Engineer: The target is the long form of the type VI secretion system protein TssL from Sulfitobacter sediminilitoris.

Target sequence: MIDSGPVAALQRRAPPPPPAPPAPAEEVRLQKVVTFLQKEIDEGIVNVFQKGNTLVIRIAGSNMFGSGSDQLTDDFIEPIARVANALNEEPGPVIITGHSDNVPIKSSRFPSNMHLSLARAKSVMASMAKTIQDPNRLTAEGRAEKEPIADNSTREGRAKNRRIEVLLVQEAS

Starting minibinder: QSVFDRFPERIRRYARAFVRRLREVGSPNVEPSPDDKRQLLQNFAEQHNKGGKYSPEDILRMLRELQ

Predicted structure:
């Protein structure tokens, strides 16, 4: 590990950004969703960010399900309803993506992490459908361990990788 | 003419969004394996063909043509 520089060096003022383009609809949408979900963001339950034309609501899912389970825990019913309500104000297709860590599941009910992650996404989708005005916007998918966001070699990284991402896709139609 | 003409615009919109998700890798991800991709496409078709209003083969063809 390189030595850490002084904290002041890490806080040096960046040069001013270039002139801002007009605020696109995606940026306005992002700000509205962030404002709506501020409580959940502050609690560390969700992250909200823009990736290309897609708004991503990442839900930290380590406590959302029991081990090897697709049953949504009671503590996440309200946060998921809050996410669904945020999406009621923002049109477009919604993809609910389940993600696992890299530990292989061994279960007759879930033969692979793909099956488990899909089933978990479907559970979240079913919960959101109770609150979202147009449930036909929703598609559930599983991505297994293929899209890690943290180091699977650590317990903490695996917990971060066990997550649900709710994707609001910009539609040109 | 095109298989797309067999579907209402809402279904076409969702199919385009889903296929874009399959192509757009959000992190340094590996393309889904052919078996994983097949499962993802079949799952989409099942979720958007409740009641069996459309041919499953037509939905899968639409998704493949969008890729």
């Amino acid at each position: 590990m390189i030595d850490s520089g002084p904290v002041a060096a890490l806080q040096r003022r960046a040069p001013p950004p270039p002139p801002a383009p007009p605020a696109p609809a995606e940026e306005v949408r992002l700000q509205k969703v962030v404002t709506f979900l501020q409580k959940e963001i502050d609690e560390g339950i969700v992250n909200v960010f823009q990736k290309g034309n897609t708004l991503v609501i990442r839900i930290a899912g380590s406590n959302m399900f029991g081990s090897g389970s697709d049953q949504l825990t009671d503590d996440f019913i309200e946060p998921i309803a809050r996410v669904a309500n945020a999406l009621n104000e923002e049109p477009g297709p919604v993809i609910i993506t389940g993600h696992s860590d890299n530990v292989p599941i061994k279960s007759s009910r879930f033969p692979s992490n793909m099956h488990l992650s899909l089933a978990r996404a479907k559970s979240v989708m079913a919960s959101m459908a109770k609150t979202i005005q147009d449930p036909n916007r929703l598609t559930a998918e599983g991505r297994a361990e293929k899209e890690p966001i943290a180091d699977n070699s650590t317990r903490e990284g695996r917990a971060k990788n066990r997550r649900i991402e709710v994707l609001l896709v910009q539609e040109a139609s | 003419q095109s298989v797309f003409d067999r579907f209402p615009e809402r279904i076409r919109r969702y199919a385009r969004a889903f296929v874009r998700r399959l192509r757009e890798v959000g992190s340094p991800n590996v393309e889904p394996s052919p078996d994983d991709k097949r499962q993802l496409l079949q799952n989409f078709a099942e979720q958007h063909n409740k009641g069996g209003k459309y041919s499953p083969e037509d939905i899968l063809r639409m998704l493949r043509e969008l890729q």

Analyst: All structures and binding effects here are computer predictions, not measurements.

Engineer: What about changing the binder's Tyr14 to Phe and Leu40 to Gln?

Analyst: Tyr14 rests on target Pro93, Asn136 and Arg137, while Leu40 grazes target Glu141 and Gly142. The pair is expected to hurt. No reliable pose emerges, leaving the cause open.

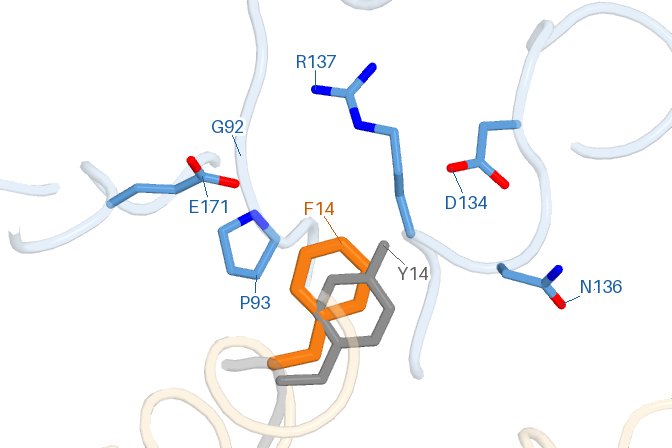
Tyr14 to Phe near target Pro93, Asn136 and Arg137, with the old side chain gray, the new one orange and target residues blue. These views use one predicted model apiece and draw its polar contacts as dashes; the discussion ignores those that don't recur across predictions.

Engineer: And Asp36 to Glu with Phe44 to Tyr?

Analyst: These second-helix residues touch target Met114 and Thr139, respectively. This variant is expected to help and becomes the current lead. Tyr44 keeps its contact, while Glu36 forms salt bridges with target Arg143 and Lys146, probably through its longer reach.

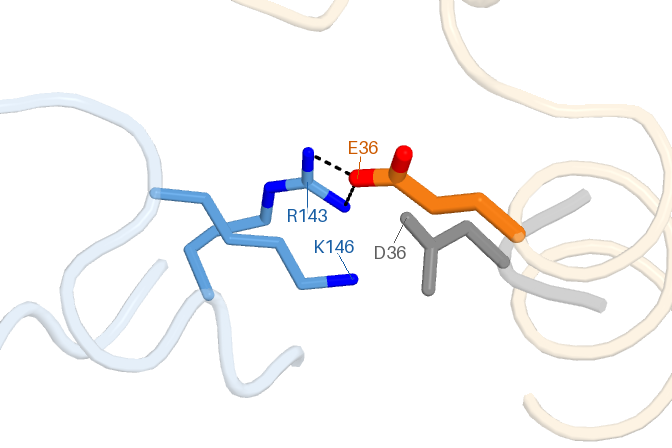
Asp36 to Glu beside target Arg143 and Lys146.

Engineer: From there, Ser33 to Asn, Glu36 to Val and Tyr44 to Phe?

Analyst: Loop residue Ser33 has no steady partner, Glu36 holds those bridges, and Tyr44 meets target Thr139. These are expected to hurt badly. Placement becomes uncertain, plausibly because valine cannot pair with positive charges.

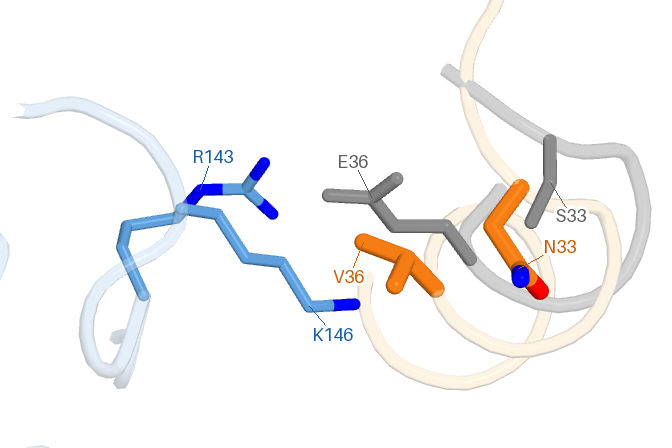
Glu36 to Val and Ser33 to Asn, with target Arg143 and Lys146.

Engineer: How about Arg21 to Tyr and Ser27 to Asp?

Analyst: First-helix Arg21 lies against target Ile95 and Val169 and pairs with Glu141; the binder's loop residue Ser27 skims target Glu147. Expect this to hurt greatly. There is no dependable pose, and losing the salt bridge may contribute.

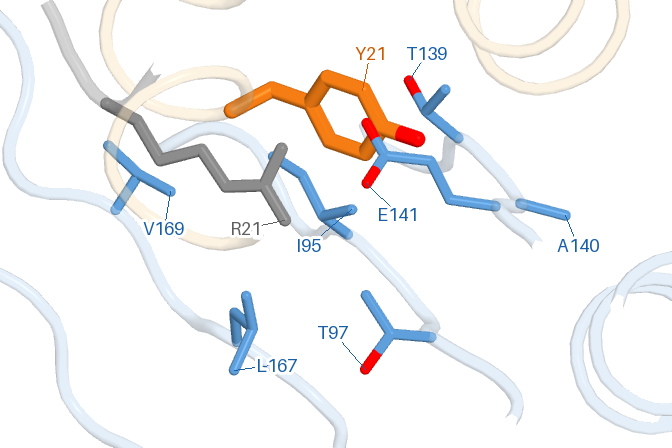
Arg21 to Tyr near target Ile95, Glu141 and Val169.

Engineer: Phe18 to Met with Gly26 to Tyr?

Analyst: Phe18 contacts target Ile95, and Gly26 makes a backbone hydrogen bond to target Glu147. Both together are expected to hurt severely. The complex is unresolved, though the loop may need glycine's flexibility.

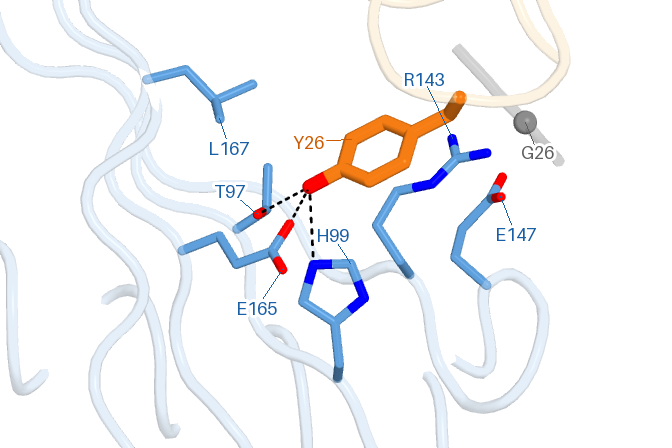
Gly26 to Tyr near target Arg143 and Glu147.

Engineer: What of Val25 to Gln, Leu40 to Met and Gln47 to Glu?

Analyst: Val25 brushes target Arg143 and Glu147, and Leu40 meets target Glu141. Gln47 sits against target Thr139 and Ala140, bonding to the latter's backbone. The trio is expected to hurt considerably. No pose is trustworthy; perhaps it matters that glutamate lacks glutamine's hydrogen-bond donor.

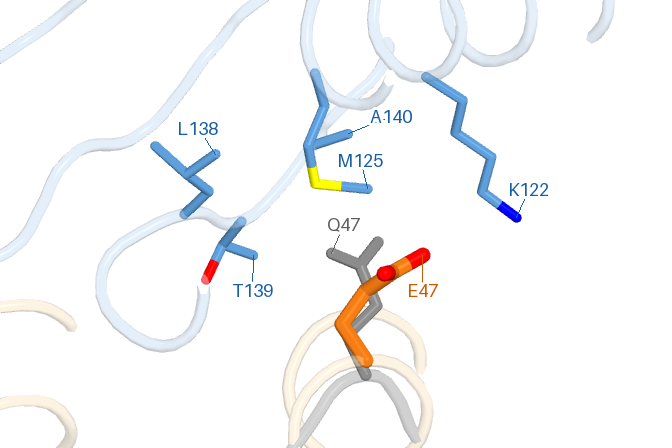
Gln47 to Glu beside target Thr139 and Ala140.

Engineer: Arg13 to Phe, Ala17 to Phe and Glu24 to Asp, all in the first helix?

Analyst: Arg13 pairs with target Glu171, Ala17 touches target Pro93 and Glu171, and Glu24 grazes target Lys51 through Thr54. This is expected to hurt. Phe13 contacts target Glu171, Phe17 meets target Pro93 and Val169, and Asp24 sits free. The rings may not repay the lost salt bridge and binder Arg20's lost contacts.

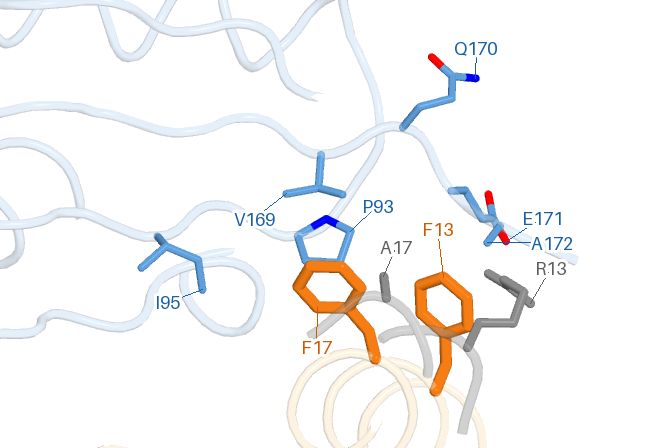
Ala17 to Phe and Arg13 to Phe near target Pro93, Val169 and Glu171.

Engineer: Leu40 to Ala, Tyr44 to Phe and His48 to Lys?

Analyst: Leu40 touches target Glu141 and Tyr44 target Thr139, while His48 hydrogen-bonds to that threonine and the target's Leu138 backbone. Little change is expected, so the current lead stays. In a shifted pose, Ala40 loses contact, Phe44 retains it, and Lys48 adds a bond to the target's Asn136 backbone. Gains and losses may cancel.

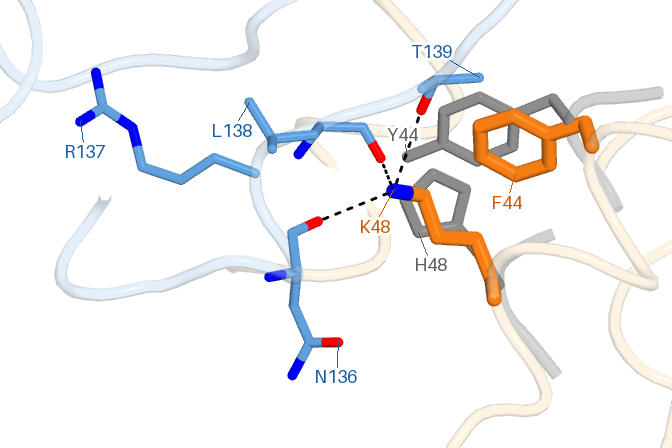
His48 to Lys and Tyr44 to Phe near target Asn136, Leu138 and Thr139.

Engineer: Arg13 to Tyr with Leu40 to Ile?

Analyst: Arg13 bridges to target Glu171, and Leu40 leans on target Glu141. The variant is expected to hurt sharply. Without a credible pose, the lost charge and altered branching cannot be disentangled.

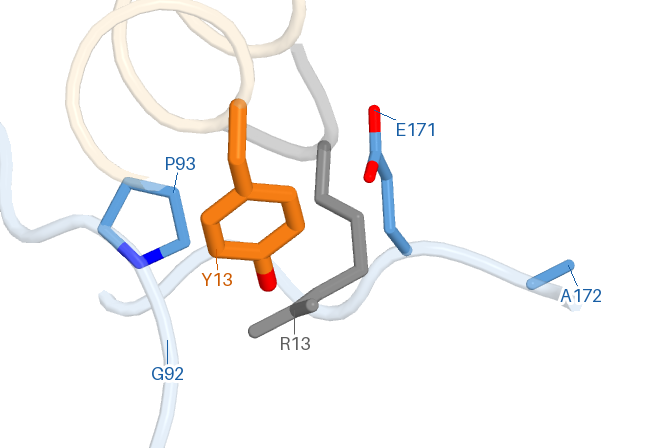
Arg13 to Tyr near target Pro93 and Glu171.

Engineer: And Phe18 to Leu with Arg20 to Asn?

Analyst: Phe18 rests on target Ile95; Arg20 touches target Ala172 and bonds to the target's Gln170 backbone. Expect these to hurt substantially. The binder has no clear placement, possibly because the smaller side chains fall short.

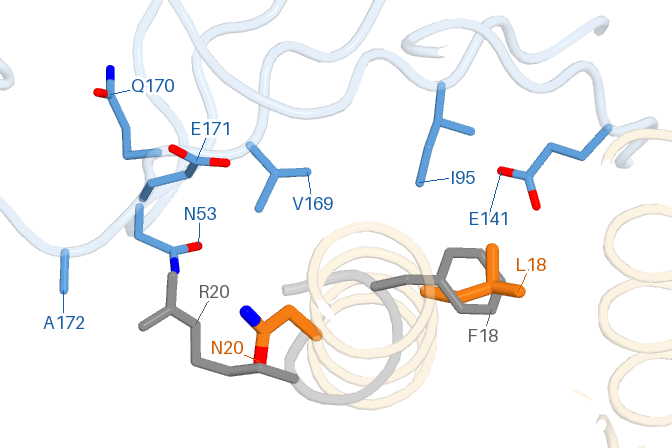
Arg20 to Asn and Phe18 to Leu near target Ile95, Gln170 and Ala172.

Engineer: What about Arg20 to Tyr, Arg21 to Glu and Glu36 to Met?

Analyst: Arg20 holds target Gln170, Arg21 pairs with target Glu141, and Glu36 with target Arg143 and Lys146. Replacing them is expected to hurt greatly. No firm pose results, but Glu21 would plausibly repel the acid that arginine attracts.

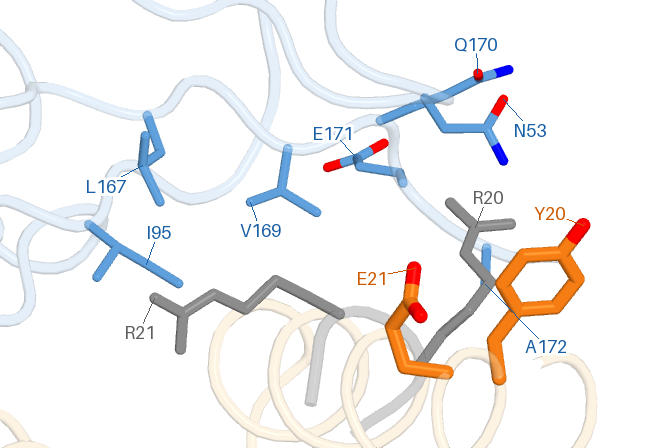
Arg21 to Glu and Arg20 to Tyr near target Ile95, Val169 and Gln170.

Engineer: Arg21 to Asn, Glu36 to Pro and Asn43 to Asp?

Analyst: The first two make those same salt bridges, and Asn43 bonds to the target's Ala140 backbone. This is expected to hurt badly. The geometry is uncertain, though both charges disappear and proline could distort the second helix.

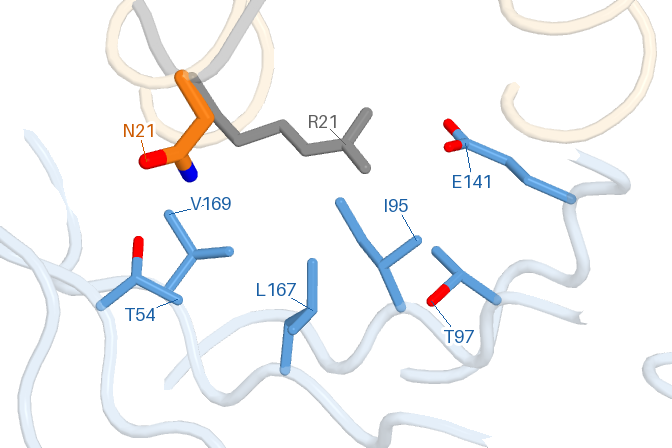
Arg21 to Asn near target Ile95 and Glu141.

Engineer: Suppose Arg21 to Asn comes with Arg20 to Leu and Gln47 to Val?

Analyst: Their polar partners on the target are Glu141, Gln170 and Ala140, respectively. The combination is expected to hurt severely. No convincing complex forms, perhaps because three polar links go at once.

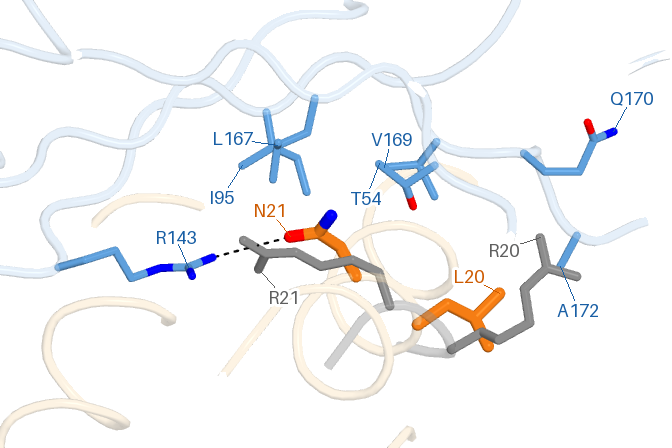
Arg21 to Asn and Arg20 to Leu near target Ile95, Val169 and Gln170.

Engineer: Arg10 to Gln, Tyr14 to Ile and Arg16 to His?

Analyst: Arg10 pairs with target Asp134, Tyr14 covers target Gly92, Pro93, Arg137 and Glu171, and Arg16 skims target Ala172 and Ser173. These are expected to hurt a great deal. The pose is too doubtful to show why.

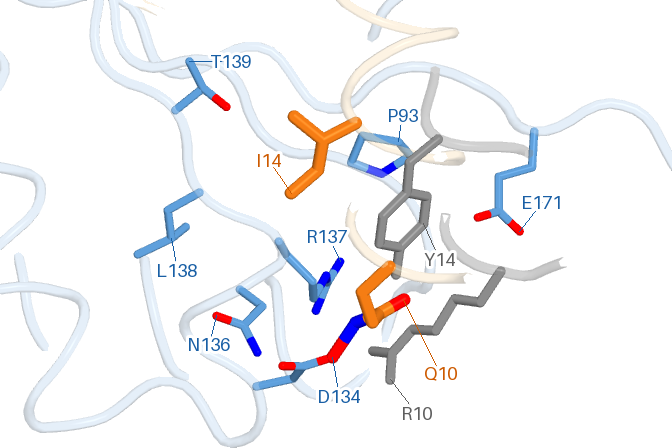
Tyr14 to Ile and Arg10 to Gln near target Pro93, Asp134 and Arg137.

Engineer: Gln39 to Val with Asn43 to Ser?

Analyst: In the second helix, Gln39 has no steady partner and Asn43 bonds to the target's Ala140 backbone. The pair is expected to help, and both join the current lead. Val39 meets target His115, while Ser43 touches target Leu118 and hydrogen-bonds to target Lys122. Smaller side chains may fit this target helix better.

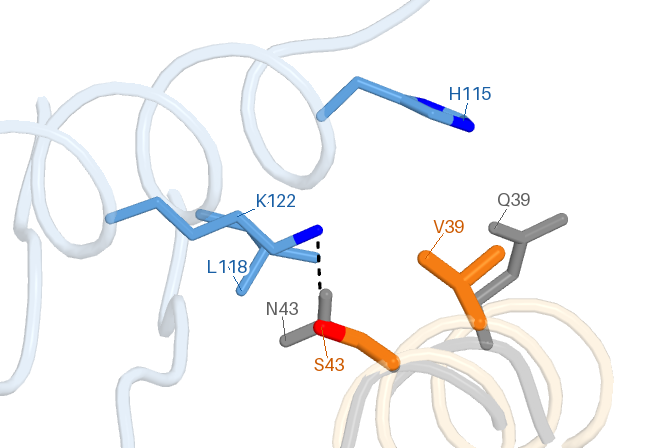
Asn43 to Ser and Gln39 to Val beside target His115, Leu118 and Lys122.

Engineer: Then Tyr44 to Thr, Gln47 to Ile and His48 to Gln?

Analyst: Tyr44 touches target Thr139, Gln47 meets target Met125 and bonds to target Ala140, and His48 bonds to target Leu138 and Thr139. Expect this to hurt heavily. Placement is unreliable, possibly because hydrogen bonding along the target strand is disrupted.

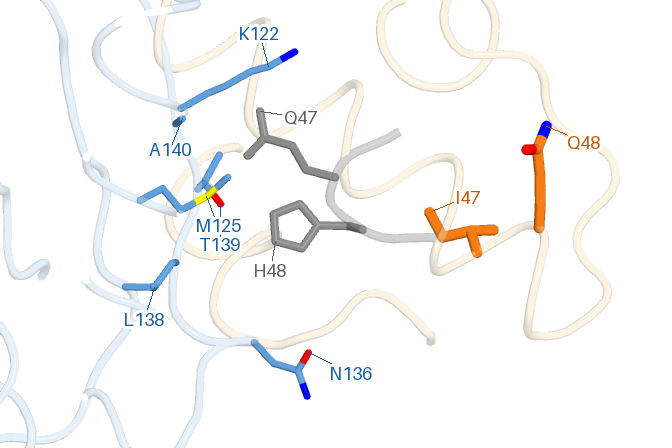
Gln47 to Ile and His48 to Gln near target Leu138, Thr139 and Ala140.

Engineer: Tyr14 to Asp, Asp35 to Glu and Tyr44 to Phe?

Analyst: Tyr14 lies on target Pro93 and Arg137, Asp35 lacks steady contact, and Tyr44 meets target Thr139. The variant is expected to hurt greatly. Glu35 stays free and Phe44 keeps its contact, but Asp14 hardly reaches the target and binder Val39 leaves target His115. Lost packing may be responsible.

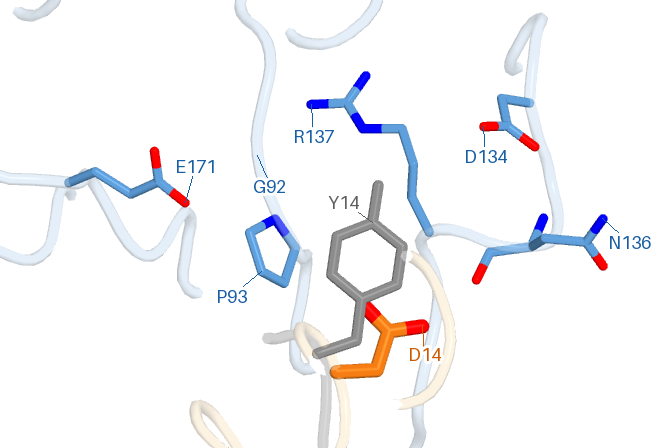
Tyr14 to Asp near target Pro93 and Arg137.

Engineer: How about Arg10 to Lys, Arg13 to Lys and Ala17 to Glu?

Analyst: Arg10 now only brushes target Asp134 and Asn136, Arg13 pairs with target Glu171, and Ala17 touches target Pro93. These are expected to help and enter the current lead. None of the new residues makes steady contact, so the benefit may be indirect: the pose shifts, bringing binder Tyr14, Phe18 and Val25 to target Glu171, Glu141 and Lys146, respectively.

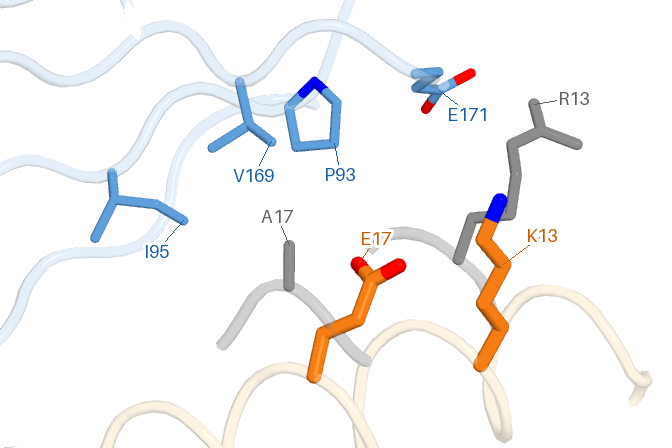
Ala17 to Glu and Arg13 to Lys, with target Pro93 and Glu171.

Engineer: And Val3 to Ala, Tyr14 to Asp and His48 to Lys?

Analyst: Val3 has no steady partner, Tyr14 touches target Pro93 and bonds to target Glu171, and His48 bonds to target Thr139. This set is expected to help and is kept. Lys48 retains that bond and adds packing against the threonine, while Ala3 and Asp14 sit free. The contacts explain little, though the shifted pose may have made Tyr14 dispensable.

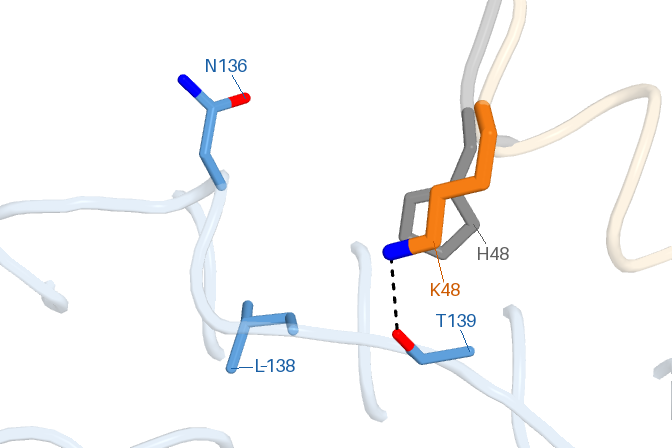
His48 to Lys beside target Asn136, Leu138 and Thr139.

Engineer: Which design is best overall?

Analyst: That variant, which has a confidently modelled interface and is predicted to bind far better than the start.

Its sequence: QSAFDRFPEKIRKDAREFVRRLREVGSPNVEPSPDEKRVLLQSYAEQKNKGGKYSPEDILRMLRELQ

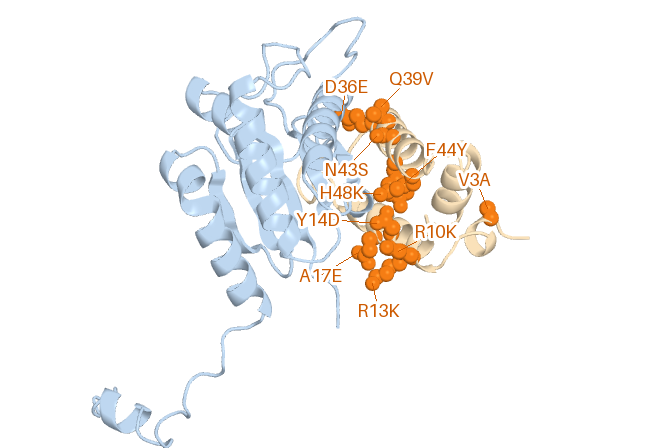
The whole final complex, with the target pale blue, the binder pale orange and side chains that differ from the start as orange spheres.

Engineer: What does this target want from a binder?

Analyst: The substitutions come in groups, so individual roles are inferred. Along the binder's second helix, the predictions favor a long acid at 36 for target Lys146, nonpolar residues at 39 and 40 against target Met114, and a small polar residue at 43 for target Leu118 and Lys122. They also favor hydrogen-bond donors at 47 and 48, glutamine and lysine here, along the target strand at Ala140 and Thr139.

Elsewhere on the binder, they favor an aromatic ring at 18, arginine at 21 for target Ile95 and Glu141, and a loop with Val25, Gly26 and Val30 beside target Lys146 and Glu147. Avoid removing the charges at 21 and 36, enlarging Gly26, or replacing Phe18, Arg20 or Gln47, since every variant doing so is expected to hurt badly. Binder positions 10, 13, 14 and 17 end without steady contacts, and what they tolerate appears to depend on the surrounding sequence and pose.